Client: What are the target and the starting binder?

Consultant: The target is the serine-protein kinase RsbW from Carbonactinospora thermoautotrophica: MDSLEQIHAAAPPPAGEVGEQVELALPARGYVSLARTVTTALAARVGLTVEEIEEVRIAVDEACALLIPRVPEGGRLLCRYELADGRLTVTTSAECRTTEPLPEDSFSWLVLTTLAEKVQTGRTADQAYIRWSKSRATEGDA

The starting design is a 73-residue minibinder: SRLKREALRQTNELIDILEKSYLAGTQEVKDLVADLNYLLGLIADPEAKNMGPYFKIIAMARQWIEDMFKRNA

Client: Where do they meet?

Consultant: The binder's second and third helices and their connecting loop cover a mostly helical site. One part is acidic, with the target's Glu51, Glu54, Glu55, Asp61 and Glu62; another is largely hydrophobic, with Ile58, Phe107, Leu110, Val111, Thr114 and Leu115. Every structure and effect here comes from a model's assessment of the interface, not from measurement.

Client: The first trial is E47L/N50T, in the binder's loop. Glu47 grazes the target's Thr37, Glu54 and Arg57, while Asn50 rests against Glu51 and Glu54.

Consultant: Computed binding goes up, making this the current lead. Thr50 adds contact with the target's Val50, and Leu47 sheds a negative charge near Glu54. Either could be responsible.

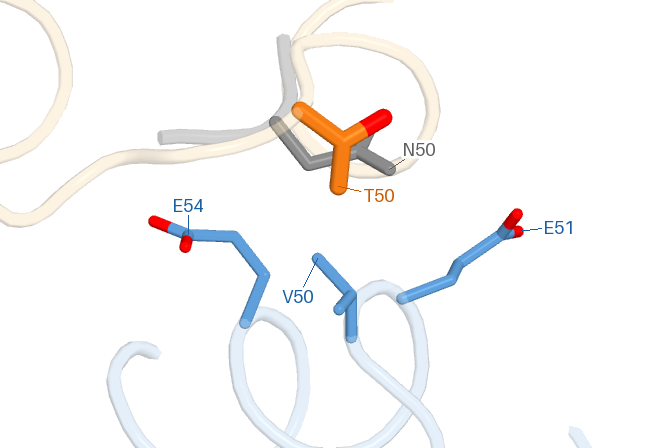
N50T beside the target's Val50, Glu51 and Glu54, with the old side chain gray, the new one orange and target residues blue. Dashes in these pictures mark polar contacts in a single prediction; the description keeps to bonds found in a majority of the models.

Client: What about Y54N/W64I, in the third helix? Tyr54 hydrogen-bonds to the target's Glu54 and touches Ile58; Trp64 lies against Ser106, Phe107 and Leu110.

Consultant: The variant is predicted to bind far worse, and the model cannot place it reliably. Losing aromatic surface probably hurts, though the two effects cannot be separated.

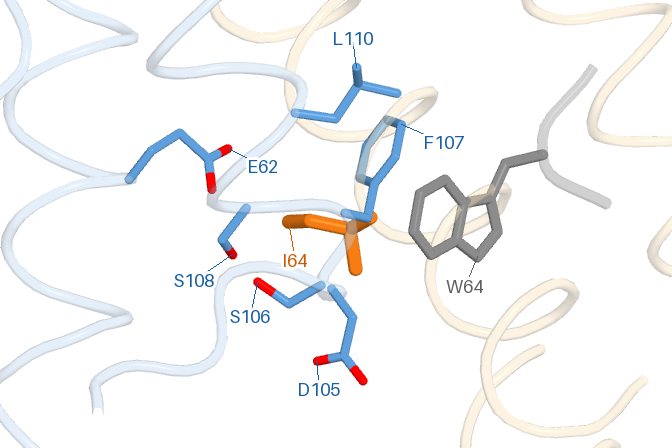
W64I overlaid on the lead's pose, near the target's Ser106, Phe107 and Leu110.

Client: And L32F? Leu32, in the second helix, leans on the target's Phe107.

Consultant: It is less likely to bind, by the model. Phe32 touches the same residue, so the contacts offer no explanation.

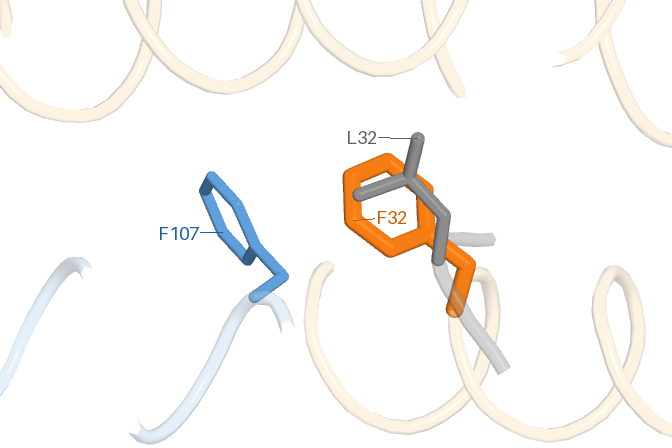
L32F beside the target's Phe107.

Client: How does K56D fare? In the current lead, third-helix Lys56 only brushes the target's Thr114 and Leu115.

Consultant: Computed binding goes down sharply, with no dependable arrangement of the complex. Lys56 forms a salt bridge with the target's Glu55 in the starting design, so reversing its charge may cause repulsion.

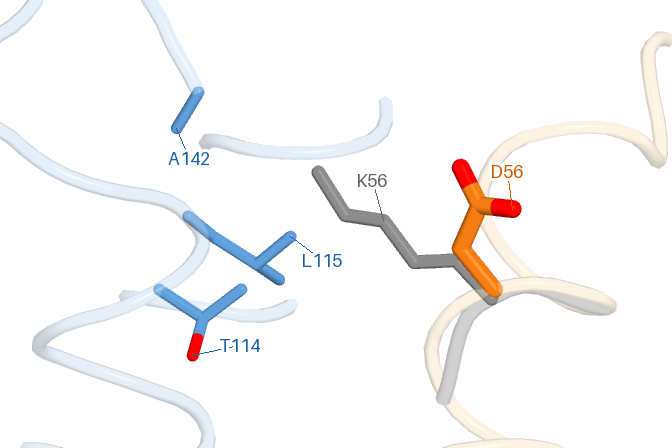
K56D overlaid on the lead's pose, near the target's Thr114 and Leu115.

Client: Next is M60F/A61L, in the same helix. Met60 sits against the target's Leu110, Val111 and Thr114, and Ala61 against Phe107.

Consultant: The model finds this far less likely to bind, and its placement is uncertain. Either larger side chain might crowd the hydrophobic patch.

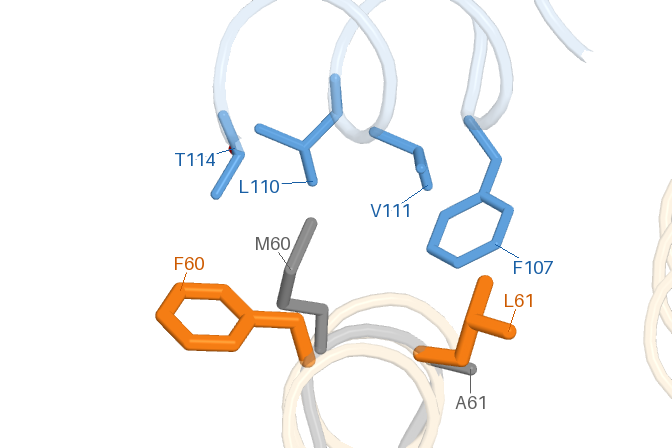
M60F/A61L overlaid on the lead's pose, near the target's Phe107, Leu110, Val111 and Thr114.

Client: What does K56Y do to the lysine that skims the target's Thr114 and Leu115?

Consultant: It is predicted to bind much worse, although Tyr56 settles against Thr114. Both aspartate and tyrosine remove the positive charge, which suggests that it matters near this acidic surface.

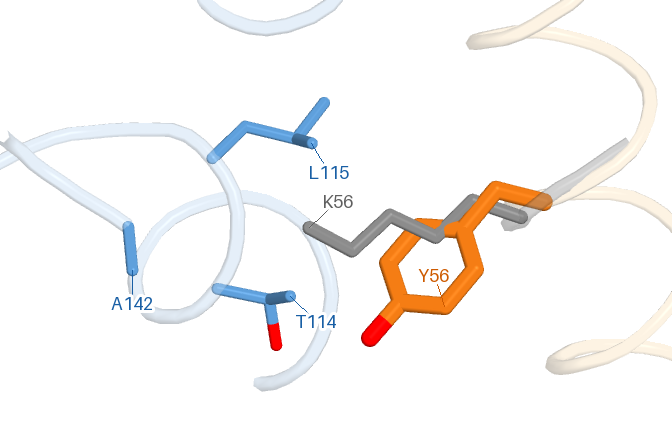
K56Y near the target's Thr114 and Leu115.

Client: And M60W, replacing the methionine that meets the target's Leu110, Val111 and Thr114?

Consultant: Computed binding goes down steeply. Trp60 keeps Leu110 and Thr114 but loses Val111. Although the binder's Lys56 gains contact with Leu115, its Leu32 leaves Phe107 and its Asp35 loses a hydrogen bond to Ser108. The bulky ring seems to shift the binder.

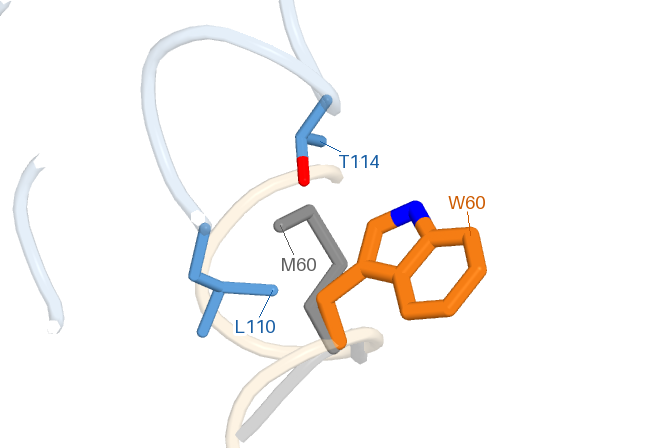
M60W by the target's Leu110 and Thr114, with the previous binder overlaid on the new pose.

Client: What happens with D35Y? Second-helix Asp35 hydrogen-bonds to the target's Ser108 and lies close to Glu62.

Consultant: This is more likely to bind, by the model, and becomes the current lead. Tyr35 hydrogen-bonds to Glu62 and lies against it, Phe107 and Ser108. Exchanging like-charge repulsion for these contacts plausibly outweighs the binder's Leu42 slipping off Ile58.

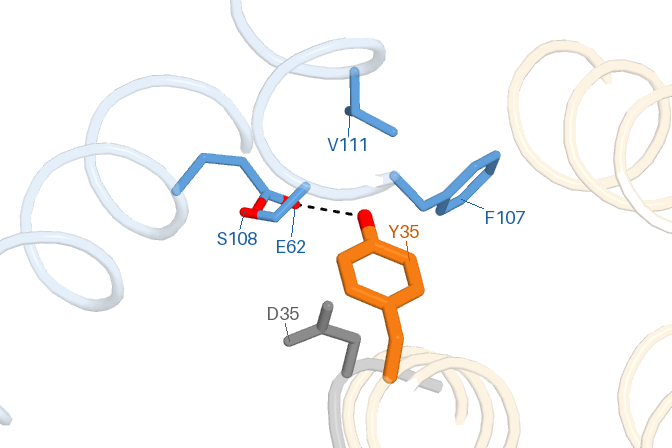
D35Y among the target's Glu62, Phe107, Ser108 and Val111.

Client: Then L32S/Y38F, also in the second helix? Leu32 touches the target's Phe107, and Tyr38 hydrogen-bonds to Asp61.

Consultant: The pair is predicted to bind worse. Ser32 makes no lasting contact, and Phe38 still touches Asp61 but lacks the hydroxyl for a hydrogen bond. Either loss could account for it.

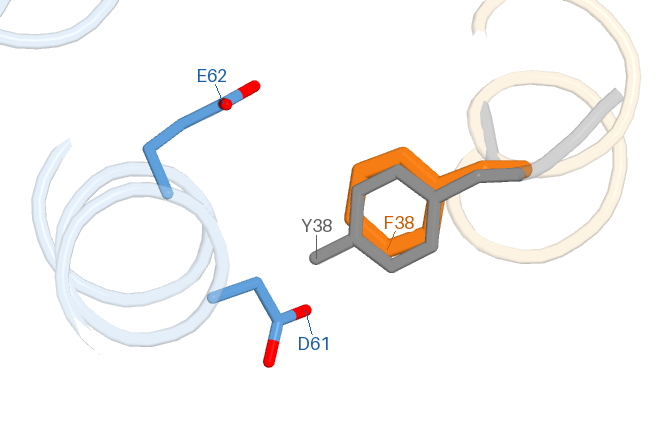
Y38F near the target's Asp61 and Glu62.

Client: What of A48S? Ala48, in the loop, lightly touches the target's Glu54 and Arg57.

Consultant: Computed binding holds about steady, so alanine stays. Ser48 hydrogen-bonds to both, and the binder's Thr50 gains contact with Glu51, while its Tyr35 loses Ser108. The new bonds may merely replace bonds to water.

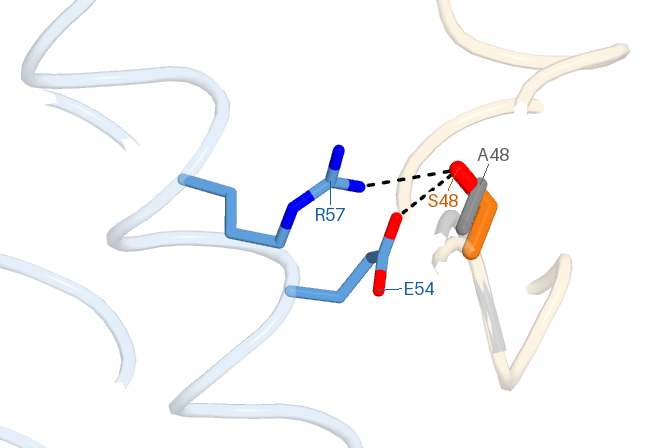
A48S beside the target's Glu54 and Arg57.

Client: And L47F, where the loop's leucine just reaches the target's Glu54 and Arg57?

Consultant: The model finds it about as likely to bind, and leucine is kept. Phe47 is just as peripheral, so its ring probably buries little extra surface.

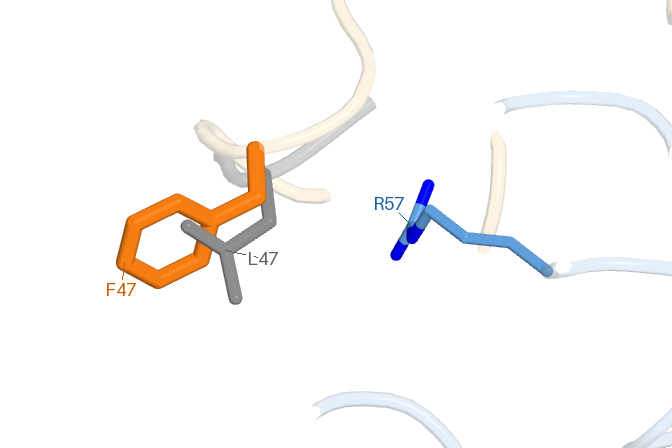
L47F near the target's Arg57.

Client: How about A61G? Ala61 rests on the target's Phe107.

Consultant: Predicted binding is essentially unchanged, and the current lead stands. Gly61 scarcely reaches Phe107, suggesting that alanine's methyl group contributes little.

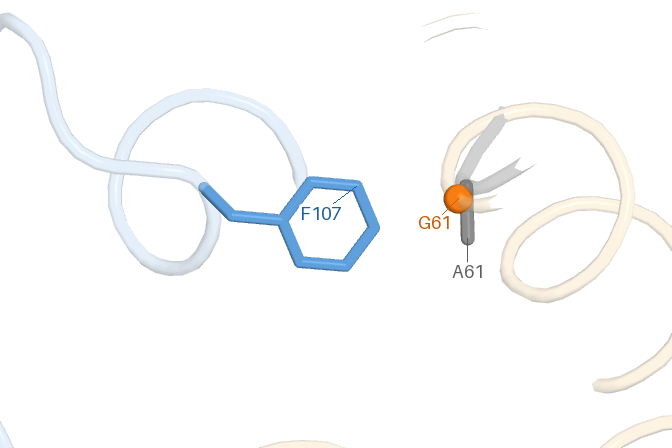
A61G beside the target's Phe107.

Client: Consider Y35L/P53Y. Tyr35 engages the target's Glu62, Phe107 and Ser108; Pro53, early in the third helix, nestles against Glu51, Glu54 and Glu55.

Consultant: It is predicted to bind far worse, and no trustworthy complex emerges. Leucine cannot make tyrosine's hydrogen bond, and a large ring may not fit where proline sits, but neither substitution is isolated.

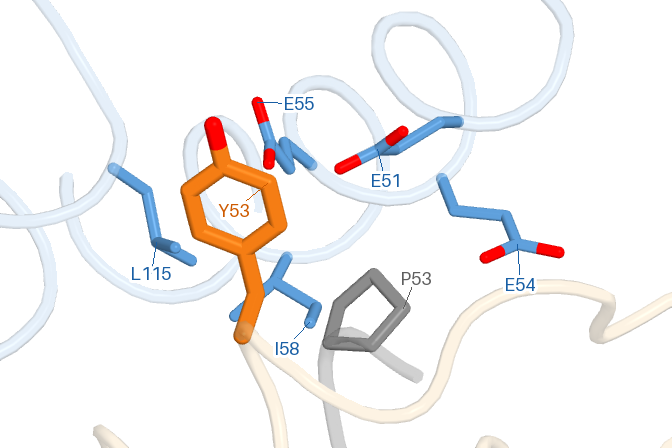
P53Y overlaid on the lead's pose, near the target's Glu51, Glu54 and Glu55.

Client: What about Y38R, replacing the tyrosine hydrogen-bonded to the target's Asp61?

Consultant: Computed binding goes up, and this becomes the current lead. Arg38 forms salt bridges with Asp61 and Glu62 and touches Ala65, although the binder's Ile57 loses Leu115. A long, positive side chain appears to suit these neighbouring acids.

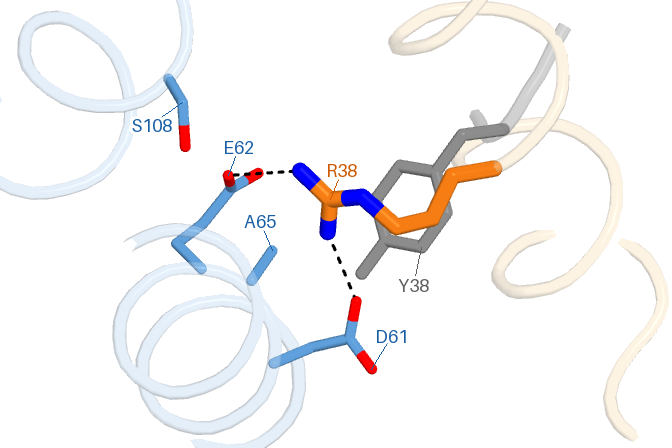
Y38R among the target's Asp61, Glu62, Ala65 and Ser108.

Client: And M60S? Met60 now spans the target's Phe107, Leu110, Val111 and Thr114.

Consultant: That is less likely to bind, by the model. Ser60 retains only Phe107. Taken with the tryptophan result, this suggests that methionine has the reach to fill the patch without crowding it.

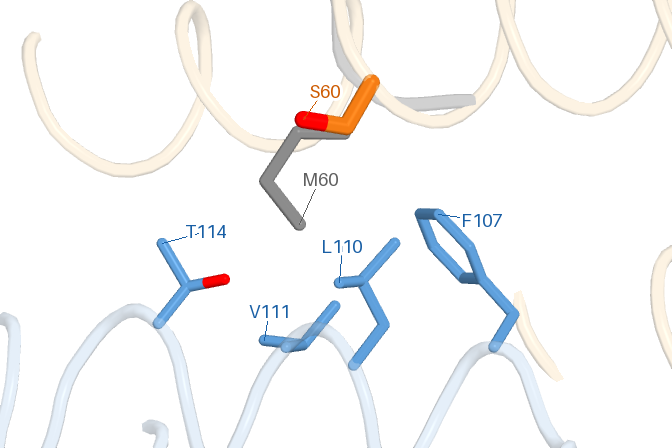
M60S near the target's Phe107, Leu110, Val111 and Thr114.

Client: What does T50Y do? The loop's Thr50 lies against the target's Val50 and Glu54.

Consultant: Computed binding hardly moves, so threonine remains. Tyr50 keeps those contacts and adds Glu51 and a backbone hydrogen bond to Glu54; why these bring no gain is unclear.

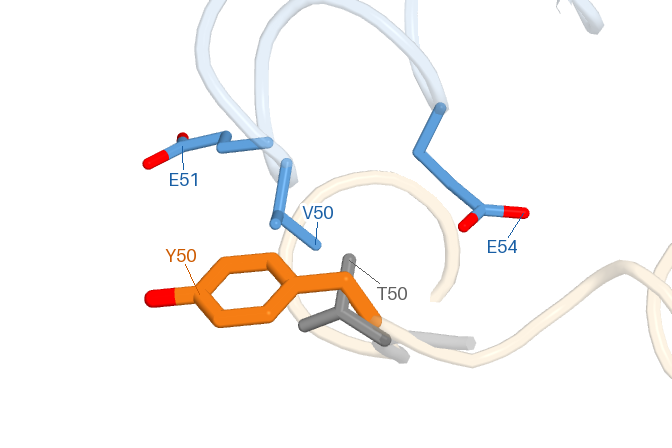
T50Y beside the target's Val50, Glu51 and Glu54.

Client: Which design comes out best?

Consultant: The one carrying D35Y/Y38R/E47L/N50T. It is predicted to bind far better than the start, with a confidently modelled interface: SRLKREALRQTNELIDILEKSYLAGTQEVKDLVAYLNRLLGLIADPLAKTMGPYFKIIAMARQWIEDMFKRNA

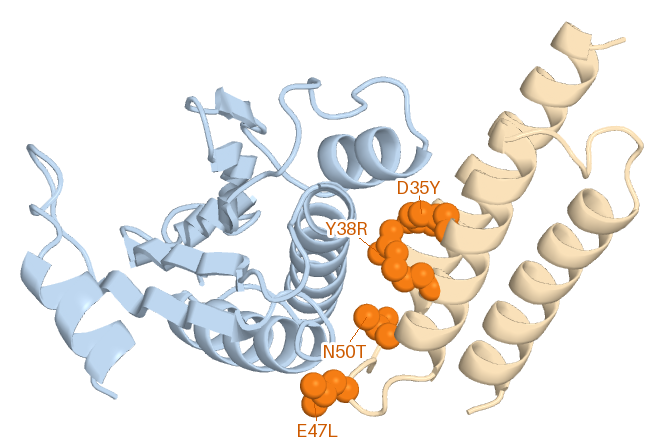
The final complex, with the target pale blue, the binder pale orange and side chains that differ from the start as orange spheres.

Client: So what does this target want from a binder?

Consultant: The predictions favor positive or hydrogen-bonding side chains facing its acids: the binder's Arg38 against Asp61 and Glu62, Tyr35 against Glu62, and Lys56 by Glu55. Around the target's Phe107, they favor well-fitted hydrophobic groups, with leucine at binder position 32 and flexible methionine at 60. The binder's Ile57 and Trp64 complete that patch, while its Pro53 and Tyr54 sit by the target's Glu54, though none of these is changed alone.

The binder's loop is more tolerant: Leu47 and Thr50 help as a pair, but aromatic rings there, or serine at 48, add no computed benefit. The predictions advise against aspartate at binder positions 35 and 56, tyrosine at 56, phenylalanine at 32, and either a bulky ring or a short polar side chain at 60.